User: The target is an AlpA family transcriptional regulator from Burkholderiales, possibly a single domain of it: MNPPTQITYPAGALLRVSQICRNTKTGQPGLLPINRATWYKWIAAGRVPEGRKLGEKTTVWPIEQVLNIGHAADA

The starting design is an antibody Fv: VH: EVQLVQSGGDLVQPGGSLRLSCAVSGFTFSSYAMTWVRQAPGRGLEWVSLIHKSGTTYYADSVKGRFTISRDNSKNTLYLQMNSLRVEDTAVYYCARSDGDDPDDLYFEYWGQGTLVTVSS VL: DIQMTQSPSALSASVGDRVTITCQASQDIRMVLNWYQQKPGKAPKLLIYDADMLDTGVPSRFSGGGSGTDFTFTISSLQPEDIATYYCHQDMKYPLTFGQGTKVELK

How does it sit on the target?

Model: Its acidic residues meet a basic surface. From the heavy chain (HC), CDR-H3 reaches target R22, K25 and N35. The light chain (LC) covers the target helix carrying R36, Y40 and K41, and also touches K25. Numbering is sequential along each chain. The structures and binding effects here are computed, so treat them as plausible estimates rather than measurements.

User: What does LC R30Y do?

Model: Predicted affinity rises. In CDR-L1, arginine rests on target Y40 and forms a salt bridge with E50. Tyrosine keeps both partners, now hydrogen bonding to E50, and adds I43. Its ring probably suits this partly hydrophobic patch better. This candidate becomes the template, the design that further mutations build on.

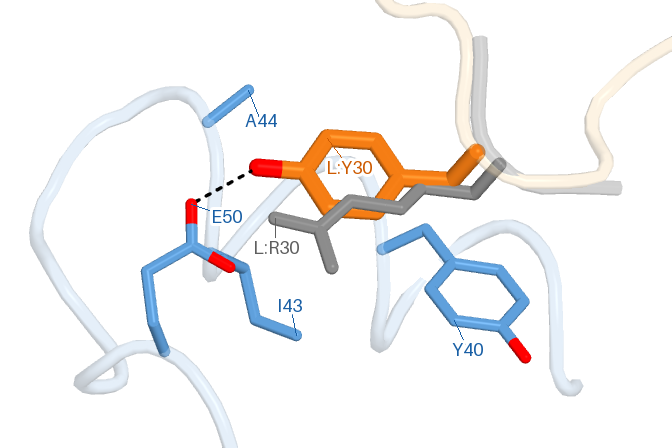
LC R30Y beside target Y40, I43, A44 and E50, with the old side chain gray, the new one orange and the target blue. In every panel, a dashed line is a polar contact in that particular model; the text counts only contacts that most of the models share.

User: And LC V32I?

Model: Predicted binding is essentially unchanged. The longer side chain adds target K41 to valine's contacts with A37 and Y40, but losses elsewhere, including LC D91's salt bridge to K41, may offset that. Valine stays.

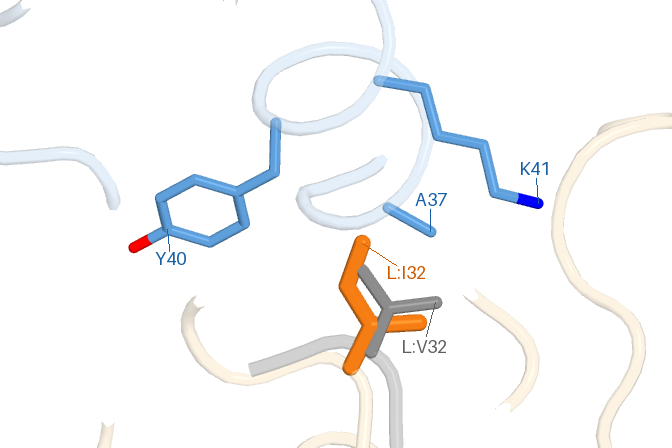
LC V32I with target A37, Y40 and K41.

User: What about LC D52W?

Model: It ranks far worse. The CDR-L2 aspartate pairs with target R36, and a bulky, neutral tryptophan cannot replace that salt bridge. The mutant has no reliable modelled placement, so its contacts cannot be read.

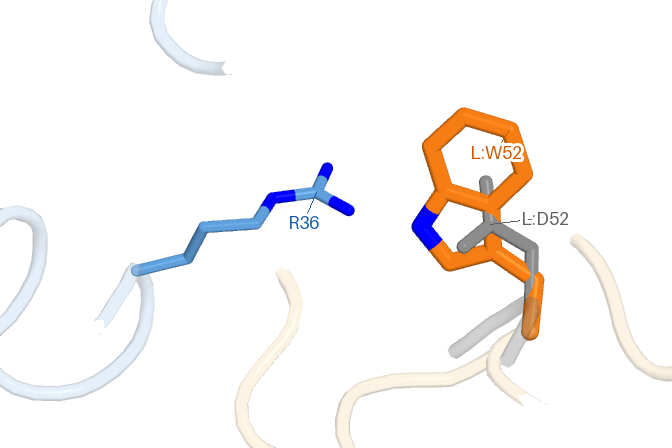
LC D52W with target R36.

User: How does HC Y107F compare?

Model: It ranks about level with the template. Either ring lies against target K25, suggesting that the hydroxyl contributes little. Tyrosine is kept.

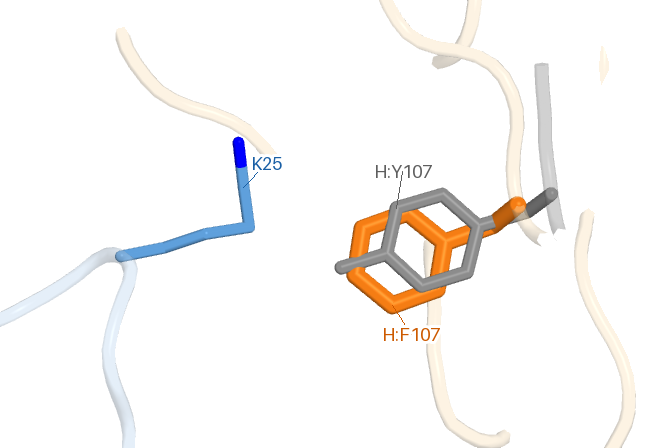
HC Y107F with target K25.

User: What happens with HC D99G?

Model: It is predicted to bind better and becomes the template. The contacts don't explain why: this CDR-H3 aspartate has a salt bridge to target K25 in the previous template, glycine makes no lasting contact, and some LC contacts disappear too. Glycine may relieve crowding or let the loop bend more comfortably.

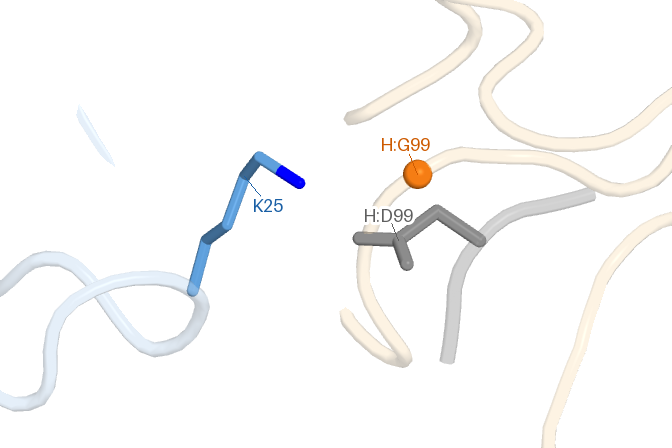
HC D99G with target K25.

User: And HC H52E?

Model: Predicted affinity holds about steady. Neither side chain at this CDR-H2 position consistently reaches the target, so the added charge has no evident partner. Histidine remains.

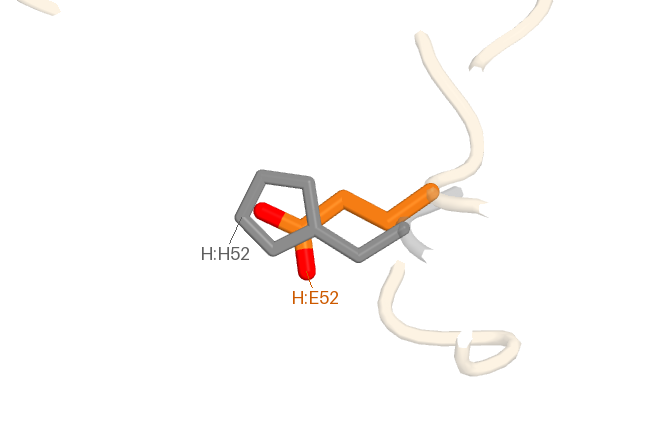
HC H52E, with no target residue near enough to show.

User: What does LC Y30L do?

Model: Predicted binding is reduced. The template's tyrosine covers target Y40, I43, A44 and E50, whereas leucine reaches only Y40 and I43 and cannot hydrogen bond to E50. Hydrophobicity alone seems insufficient here.

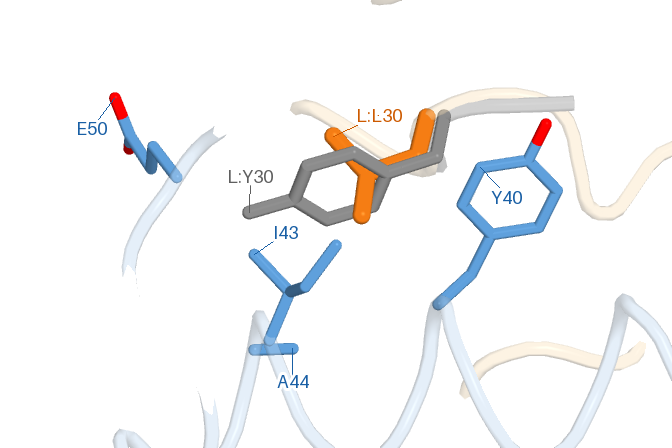
LC Y30L with target Y40, I43, A44 and E50.

User: How about LC M53W?

Model: It is predicted to weaken binding. In CDR-L2, methionine only grazes target N23 and R36, while tryptophan presses against both. Contacts shift elsewhere, and HC D102 loses its salt bridge to R22 and HC D104 its hydrogen bond to T38. The large ring may nudge the antibody out of position.

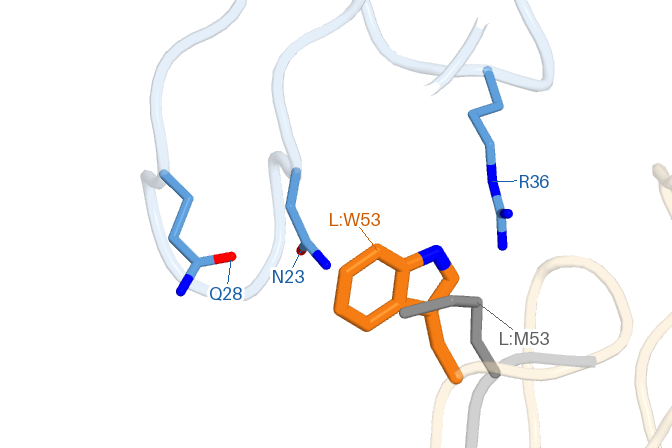
LC M53W with target N23, Q28 and R36.

User: What about HC D101T?

Model: Predicted binding is improved, making this the new template. The aspartate has no stable target contact by this stage, whereas threonine makes a backbone-mediated hydrogen bond with target T24. HC D105 also bonds to T24, and HC D104 trades a backbone hydrogen bond with K41 for a salt bridge, though HC D102 loses its bond to T38. One fewer charge may help this acidic loop settle.

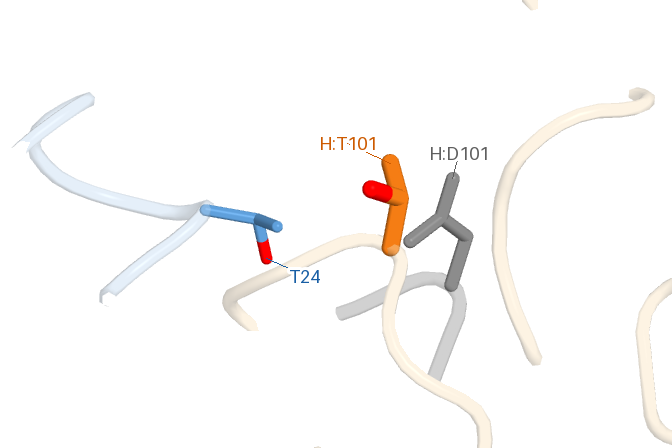
HC D101T with target T24.

User: And LC Y30F?

Model: Predicted affinity falls. Phenylalanine preserves the packing on target Y40, I43 and A44 but lacks the hydroxyl that bonds to E50. The HC hydrogen bonds to T24 also vanish. Together with the leucine result, this suggests that tyrosine's polar tip matters.

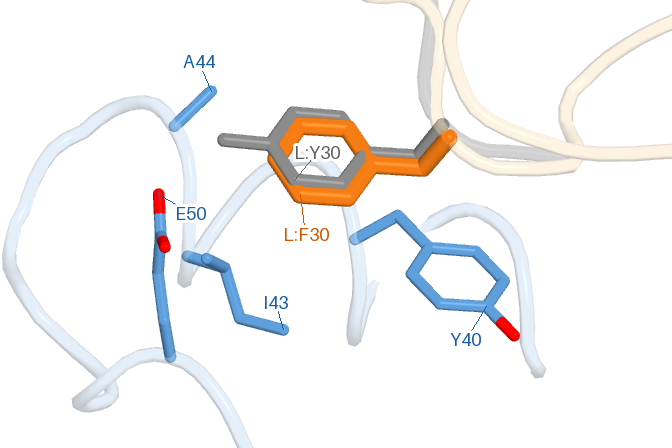
LC Y30F with target Y40, I43, A44 and E50.

User: How does LC Y49W fare?

Model: It ranks much worse. This framework tyrosine hydrogen bonds to target N23 and lies against K25. Tryptophan touches both but drops the hydrogen bond, and HC T101 loses its bond to T24. The wider ring probably fits poorly against this stretch of the target.

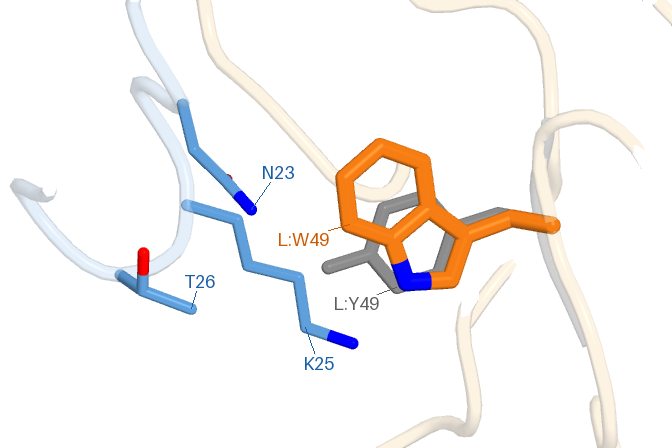
LC Y49W with target N23, K25 and T26.

User: What happens with HC G100F?

Model: The candidate is predicted to bind worse. Glycine just brushes target T24 and K25, and phenylalanine packs against them. However, HC T101 and D105 lose their bonds to T24, and HC D102 leaves N35. The added bulk seems to displace the loop.

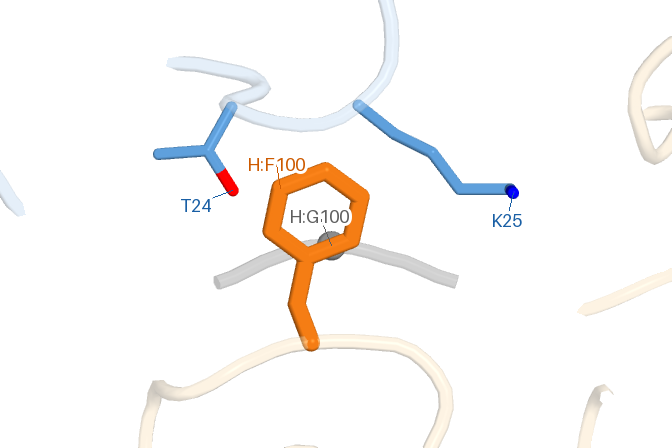
HC G100F with target T24 and K25.

User: And HC E109D?

Model: Predicted binding hardly changes. The shorter acid keeps the salt bridge to target K25, although the positive HC R97 now lies near that lysine. Either length appears workable, and the template retains glutamate.

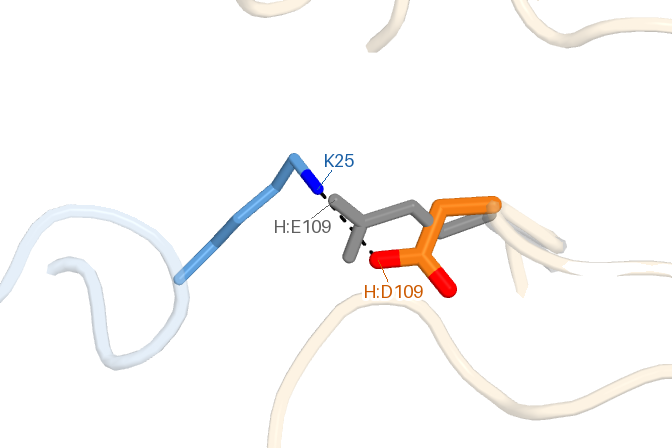
HC E109D with target K25.

User: What does HC D102I do?

Model: Predicted affinity drops. Aspartate forms a salt bridge with target R22 and packs against N35. Isoleucine only skims this polar area, and the neighboring hydrogen bonds to T24 are lost. The missing charge is a likely cause.

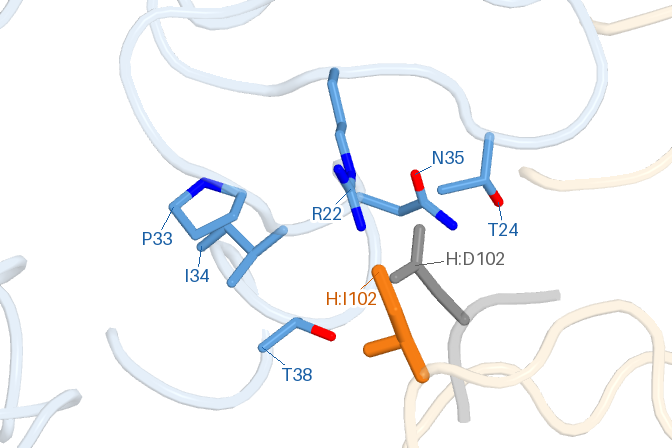
HC D102I with target R22, T24, N35 and T38.

User: What about HC D102Q?

Model: It ranks worse too. Glutamine is polar but neutral, makes only glancing contact around target R22 and N35, and loses the same bonds. Both results point to a need for negative charge, so aspartate stays.

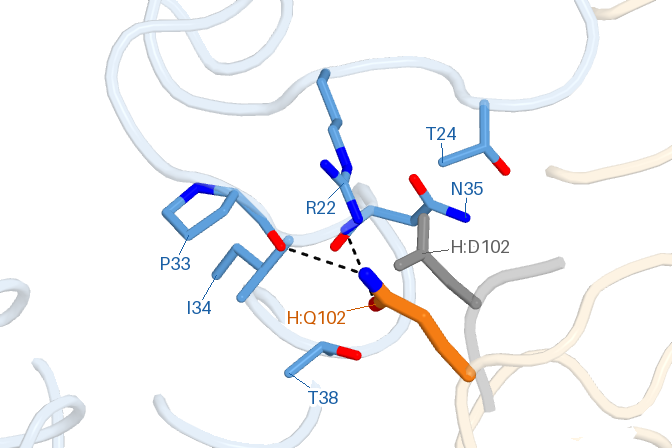
HC D102Q with target R22, T24, N35 and T38.

User: How does HC G99L compare?

Model: It is predicted to weaken binding greatly. Leucine packs on target K25, which glycine scarcely reaches, but HC T101, D102 and D104 lose contacts with T24, N35 and A37, respectively. Since glycine outranks both aspartate and leucine, the loop probably needs space or flexibility here.

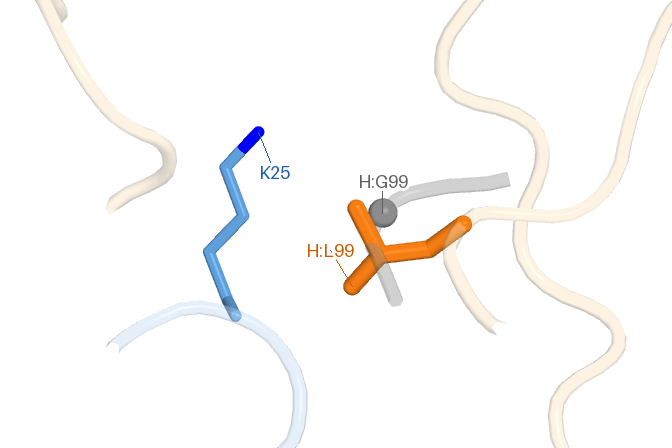
HC G99L with target K25.

User: Which design is best overall?

Model: The one with LC R30Y + HC D99G + HC D101T. It ranks far better than the start, though its predicted interface is only moderately certain.

Its sequences are: VH: EVQLVQSGGDLVQPGGSLRLSCAVSGFTFSSYAMTWVRQAPGRGLEWVSLIHKSGTTYYADSVKGRFTISRDNSKNTLYLQMNSLRVEDTAVYYCARSGGTDPDDLYFEYWGQGTLVTVSS VL: DIQMTQSPSALSASVGDRVTITCQASQDIYMVLNWYQQKPGKAPKLLIYDADMLDTGVPSRFSGGGSGTDFTFTISSLQPEDIATYYCHQDMKYPLTFGQGTKVELK

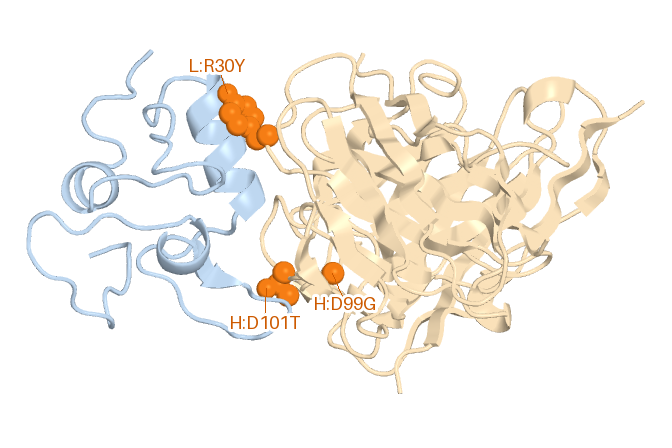
The final complex, with the target pale blue, the binder pale orange and the mutated side chains as orange spheres.

User: So what does this target want from a binder?

Model: The predictions favor well-placed acids: HC D102 facing target R22, LC D52 facing R36, and either acid at HC 109 facing K25. HC D104 and LC D55 also pair with K41 and K25, though neither is varied. More acid is not automatically better, since HC 99 prefers glycine and HC 101 threonine.

They also favor tyrosines whose ring and hydroxyl both find partners: LC Y30 on target Y40, I43, A44 and E50, and LC Y49 on N23 and K25. At HC 107, phenylalanine serves about as well as tyrosine.

They disfavor removing the charge at HC 102 or LC 52, and adding bulk at HC 99, HC 100, LC 49 or LC 53. Around target N23, T24 and K25, extra packing repeatedly comes at the expense of the modelled polar contacts.